Mutating a minibinder against a MaoC family dehydratase

The target was a MaoC family dehydratase from Labrys, and the sequence used may be a single domain of it. Its binding site was a broad, largely hydrophobic surface of helices, strands and loops, with charged residues around the edges.

Target sequence: MKYFEDLAIGDIDEIGAFTFSAESIKRFARDYDPQRFHVDEAAAEASLYGGLIASGWQVAAIWMKLMVAHQETEVARAKLLGKPVVKLGPSPGFRNMVWAKPVRPGDTLRYSVEITAKKESASRPEWGIVSMLSSALNQHGEQAFKFDGVVFWERRA

Starting binder, 65 residues with four helices: SDDEFDEDWLFTPKGKRMFKLFQAMMMKKNGGKVSARDEAEFFAALFGDPERREEEIKEFKEFLE

All structures were modelled, and the effect of each mutation was inferred from the modelled interface rather than measured. Each step was built on and compared with the best design so far, called the reference. All mutations were in the binder.

In step 1, the F5N/K29M/F47L variant showed greatly reduced predicted binding. In the starting design, binder Phe5 had rested on target Lys65 and Ala69, and Phe47 on Met67, Leu88 and Val151, while binder Lys29 had no consistent partner. Two aromatic contacts were altered at once, but the variant could not be placed reliably, so the cause remained open. The starting design stayed the reference.

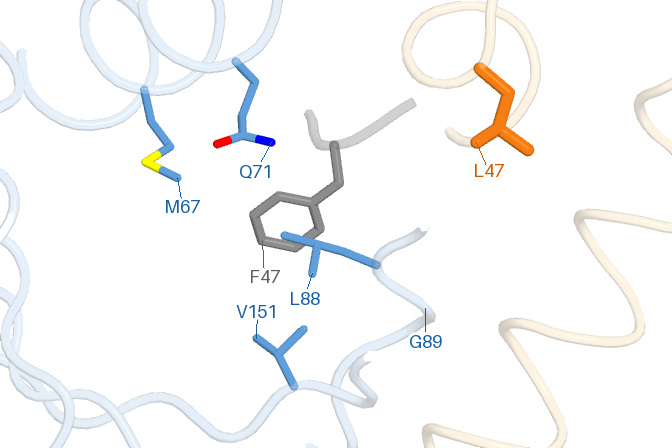
F47L, with the variant overlaid on the earlier pose, showing the old side chain in gray, the new in orange, and target Met67, Leu88 and Val151 among the residues in blue. Each close-up shows one of several predicted models, with close polar atoms joined by dashes; the text counts only contacts that most of the models share.

Under Q23K, step 2, predicted affinity went up. Lysine lay against target Trp57 in the binder's second helix, as glutamine had, and binder Phe43 gained contact with target Phe94. Lysine can pair its charge with an aromatic ring, but the contacts did not establish that as the cause. This variant became the reference.

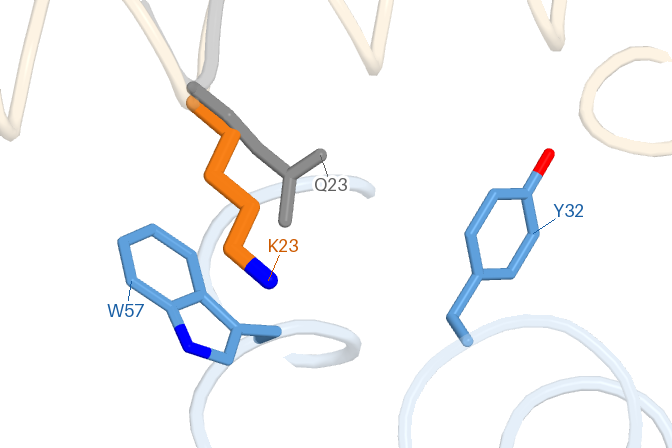
Q23K with target Tyr32 and Trp57.

Predicted affinity improved after F47Y/F63M in step 3. Binder Tyr47, in the third helix, kept the packing on target Met67, Leu88 and Val151, though not on Gln71. Binder Met63, in the fourth, still met target Pro90, Arg124, Trp127 and Phe152, so a flexible hydrophobic chain could stand in for the ring. Binder Met18 also reached target Val68. Neither mutation could be credited alone, and both were carried forward.

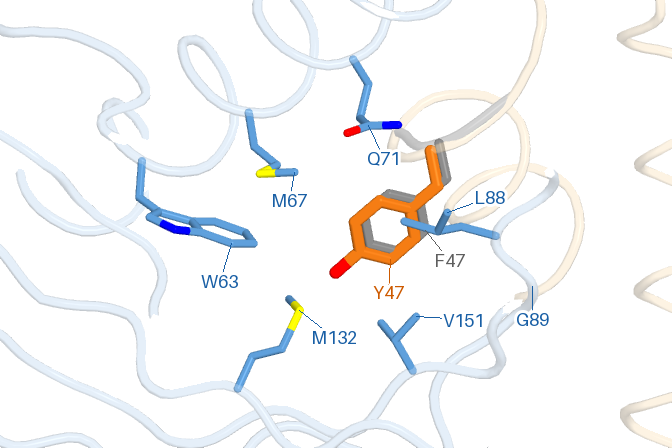
F47Y with target residues including Met67, Gln71, Leu88 and Val151.

The F19L variant of step 4 showed essentially unchanged predicted binding. The smaller leucine kept target Phe28, Tyr32 and Ala61 but no longer reached Trp57 or Met64, while binder Glu7 gained a hydrogen bond to target Gln58. Partial filling of this aromatic patch appeared sufficient. The reference kept Phe19.

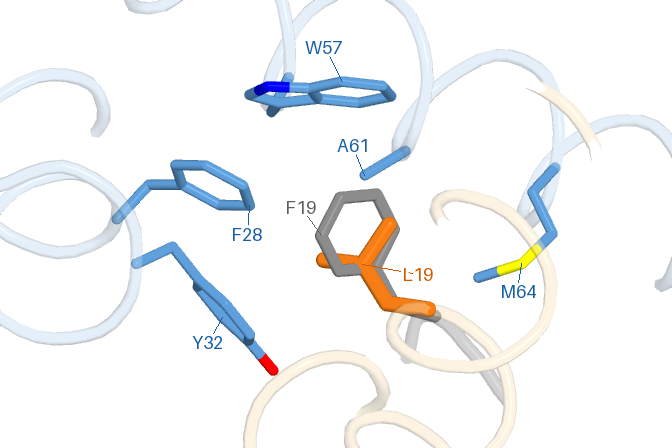
F19L with target Phe28, Tyr32, Trp57, Ala61 and Met64.

Under M18I/K23V/D49Y, step 5, predicted affinity fell sharply. The mutations put branched side chains where binder Met18 had met target Met64 and Val68 and Lys23 had met Trp57. They also removed the charge with which binder Asp49 paired with target Lys79. Any of these could have mattered, and no dependable pose emerged to separate them. The variant was dropped.

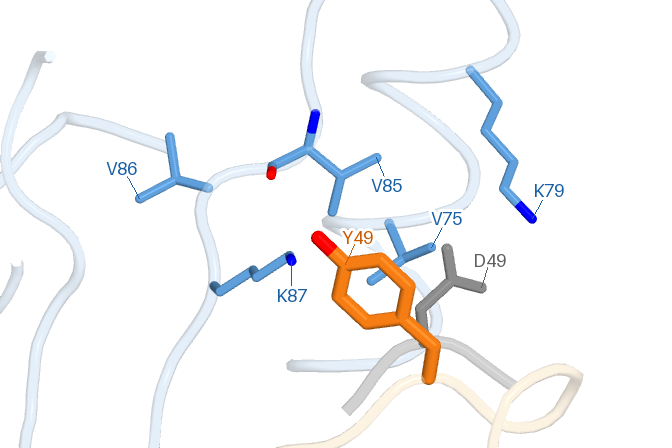
D49Y with target residues including Val75, Lys79 and Lys87.

Predicted affinity was reduced after F22M/K23L/L46M in step 6. Binder Met22 kept target Ala60 and Met64 and added Ala61, but lost the ring's contacts with Trp63 and Phe94. Binder Leu23 still met target Trp57, and Met46 still met Trp63 and Met67. Contacts with target Tyr32, Lys65 and Val68 were lost elsewhere, although others formed. No single cause stood out, and the reference was retained.

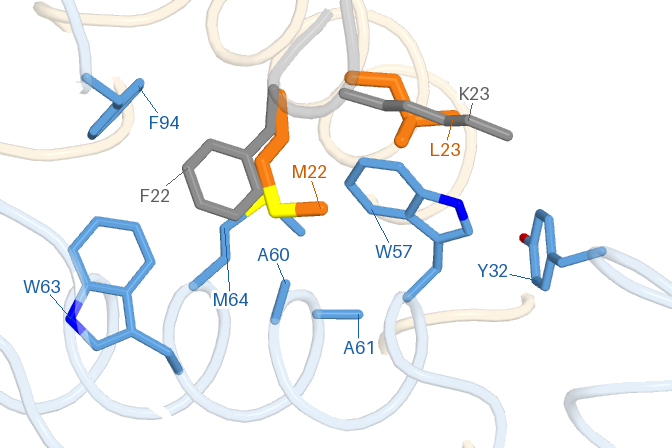
F22M and K23L with target residues including Trp57, Ala60, Trp63, Met64 and Phe94.

In step 7, the L10F/F11Y/F22M variant showed improved predicted binding. In the first helix, binder Phe10 kept its backbone hydrogen bond to target Tyr32 and extended its packing from Ala61 and Lys65 to Ile62. Binder Tyr11 stayed against target Arg27, Phe28, Asp31 and Tyr32 and added a hydrogen bond to the Phe28 backbone, which its new hydroxyl made possible. Binder Met22 met target Trp57, Ala60, Ala61 and Met64, and binder Phe5 settled on target Phe18, Ile62 and Lys65.

Fuller packing around the first helix plausibly helped, although no mutation was isolated. F22M had now appeared in both a loss and a gain, so its own effect was unclear. All three mutations entered the reference.

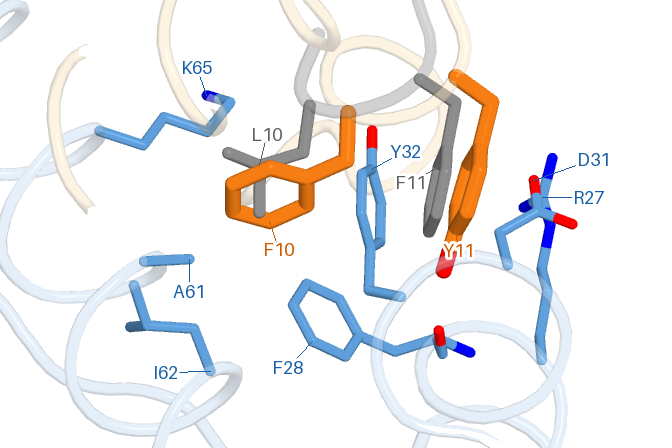
L10F and F11Y with target Arg27, Phe28, Asp31, Tyr32, Ala61, Ile62 and Lys65.

Under K23Q, step 8, predicted affinity held steady. Glutamine covered target Trp57 as lysine had. This reversal of step 2 suggested that lysine's advantage was not essential in the newer background. Lys23 nevertheless stayed in the reference.

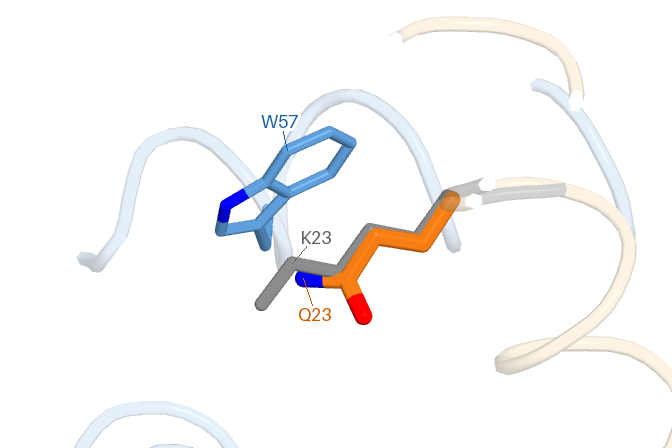
K23Q with target Trp57.

Predicted affinity was about the same after D8Q in step 9. Binder Asp8's salt bridge with target Arg27 became a hydrogen bond, so a neutral polar partner seemed adequate at this edge. Asp8 was retained.

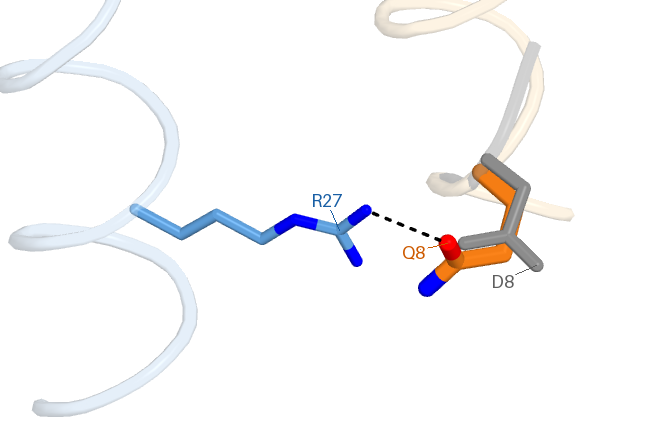
D8Q with target Arg27.

The E7L/K16M variant of step 10 showed reduced predicted binding. Binder Glu7 had packed on target Phe18 and hydrogen-bonded to Ser24. Leucine touched both, and Arg27, but could not make that bond. Binder position 16 only grazed the target either way. Binder Phe10 also lost target Ile62, and Tyr11 switched hydrogen-bond partners, suggesting a shift of the first helix. The pair was discarded.

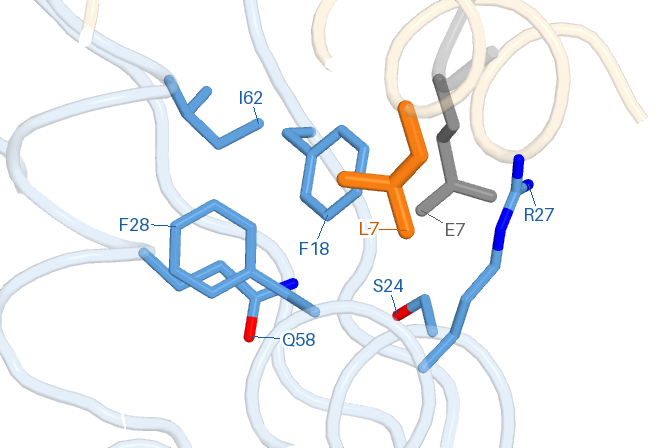
E7L with target residues including Phe18, Ser24 and Arg27.

Under F5S, step 11, predicted affinity went down. From the binder's N-terminal loop, Phe5 had covered target Phe18, Ile62, Lys65 and Leu66, whereas serine only brushed Lys65. This single mutation pointed to a need for a large hydrophobic group there, and Phe5 was kept.

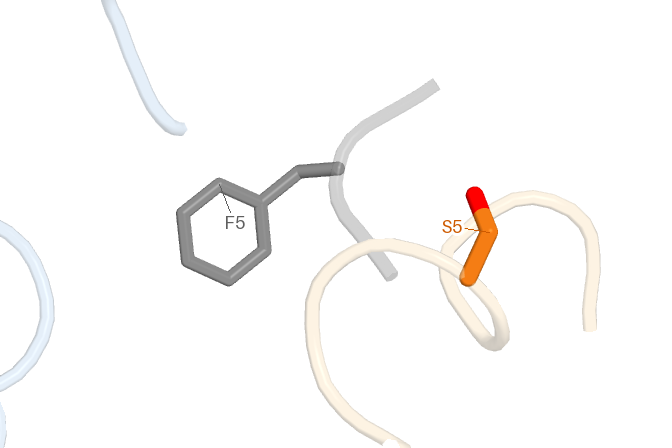
F5S, with the old binder overlaid on the new pose and no target residue near enough to draw.

Predicted affinity was roughly unchanged after W9F/Y47S in step 12. Binder Phe9 kept target Lys65 but lost Met64. Binder Ser47 gave up the tyrosine's packing on target Met67, Leu88 and Val151, leaving only glancing contacts. The contacts did not explain why this cost so little, but neither large side chain appeared indispensable. The reference stood.

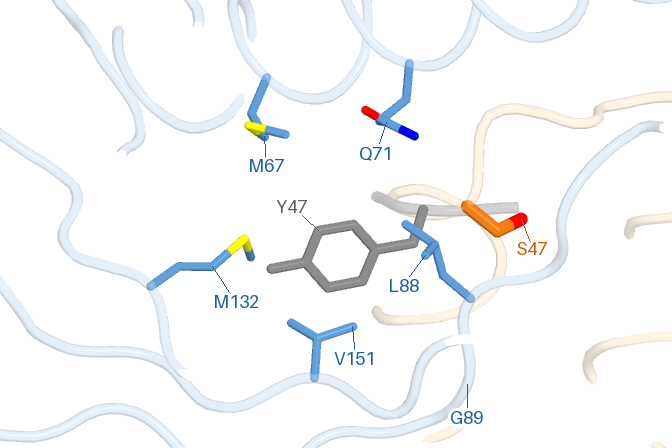
Y47S with target residues including Met67, Gln71, Leu88 and Val151.

In step 13, the F43S variant showed about the same predicted binding. Binder Phe43 had lain on the target loop at Pro90 and Ser91. Serine kept Pro90 and hydrogen-bonded to the Ser91 backbone, while binder Lys28 bonded to the backbone of target Pro92. These polar contacts may have offset the lost ring. The mutation was not adopted.

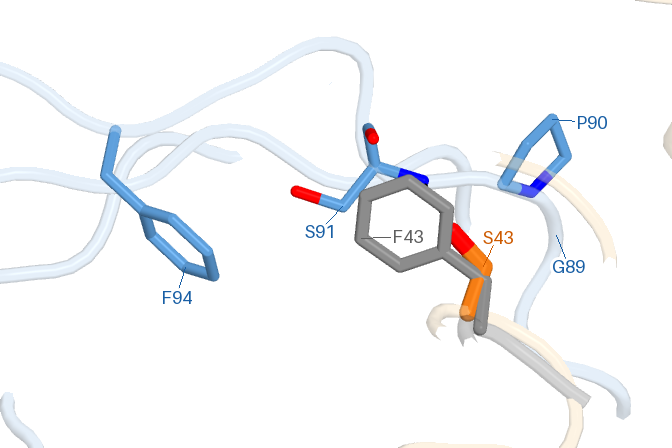
F43S with target Gly89, Pro90, Ser91 and Phe94.

Under F5L/M27V, step 14, predicted affinity dropped steeply. Binder Val27 still met target Trp57, but Leu5, like serine before it, left the Phe18, Ile62 and Leu66 patch and scarcely reached Lys65. Hydrophobicity without the ring seemed insufficient, although M27V may have shared in the loss. Both were rejected.

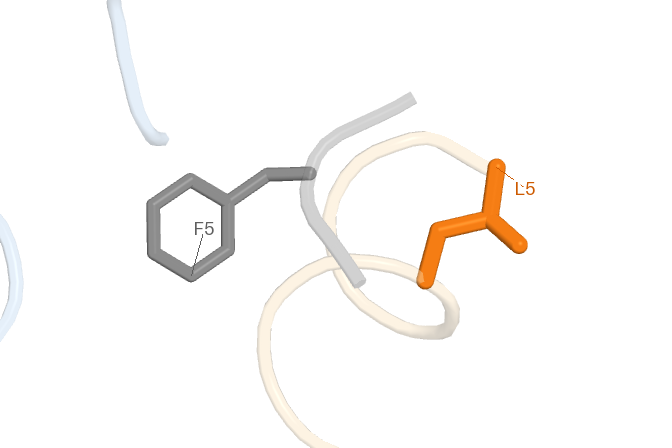
F5L, with the old binder overlaid on the new pose and no target residue near enough to draw.

Predicted affinity was reduced after E7N in step 15. The shorter, neutral asparagine held neither target Phe18 nor Ser24. Together with step 10, this suggested that the position needed both reach and a hydrogen-bond acceptor. Glu7 remained.

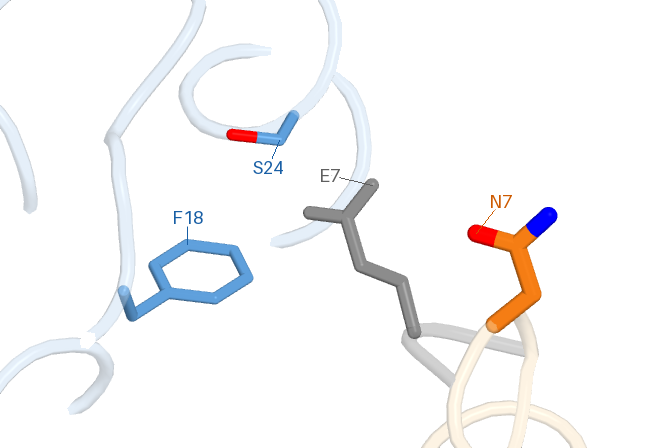
E7N with target Phe18 and Ser24.

The M18Q/K23G/F43L variant of step 16 showed much weaker predicted binding. Binder Gln18 put a polar amide against target Met64, Gly23 left Trp57 nearly untouched, and Leu43 kept Pro90 but lost Ser91. Binder Leu46 and Tyr47 both lost target Met67. Glycine may also have loosened the second helix, but the mutations were not separated, and the variant was set aside.

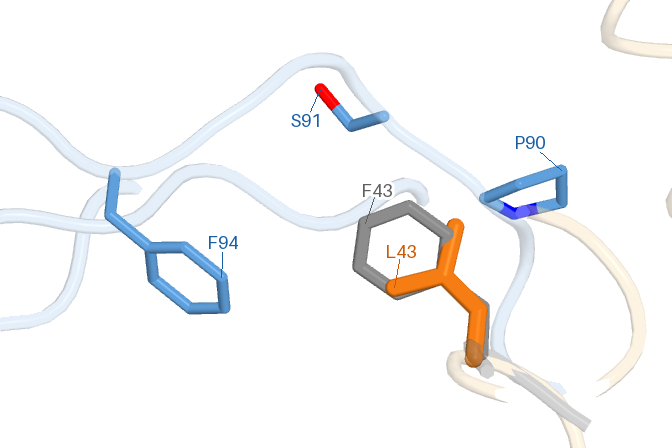
F43L with target Pro90, Ser91 and Phe94.

The best design was the reference from step 7, carrying L10F/F11Y/F22M/Q23K/F47Y/F63M. Its predicted binding was far better than that of the starting design.

Final sequence: SDDEFDEDWFYTPKGKRMFKLMKAMMMKKNGGKVSARDEAEFFAALYGDPERREEEIKEFKEMLE

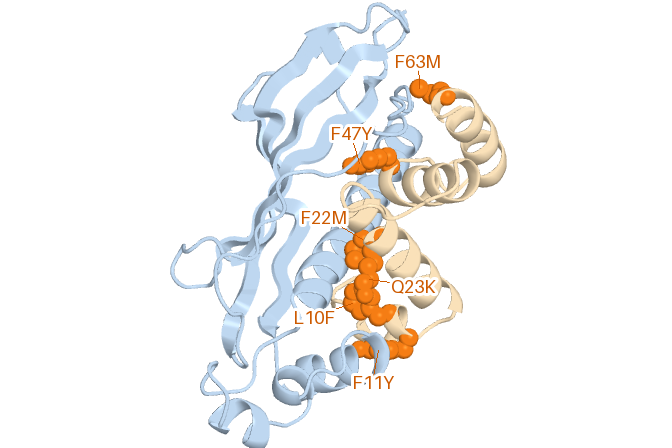
The final complex, with the target in pale blue, the binder in pale orange and the side chains that differ from the start as orange spheres.

The predictions favored a binder with a well-anchored N-terminal segment: phenylalanine at position 5 over target Phe18, Ile62 and Leu66, and glutamate at 7 reaching target Ser24. Aromatic residues at binder positions 10 and 11, against target Ile62 and Phe28, belonged to a favored combination. Binder Met18, Phe19, Met22 and Met26 covered the hydrophobic center around target Trp57, Ala60, Trp63 and Met64, with a long lysine or glutamine at 23 lying on Trp57. At the far side, binder Met63 met target Pro90, Trp127 and Phe152, and Asp49 and Glu51 paired with target Lys79, though none was tested alone.

Binder positions 8, 19 and 43 each tolerated a substitution, as did 9 and 47 together, without gain. The predictions argued most directly against removing the ring at position 5 or replacing Glu7. Variants that replaced Met18 or put valine, leucine or glycine at 23 also fared poorly, but always alongside other mutations.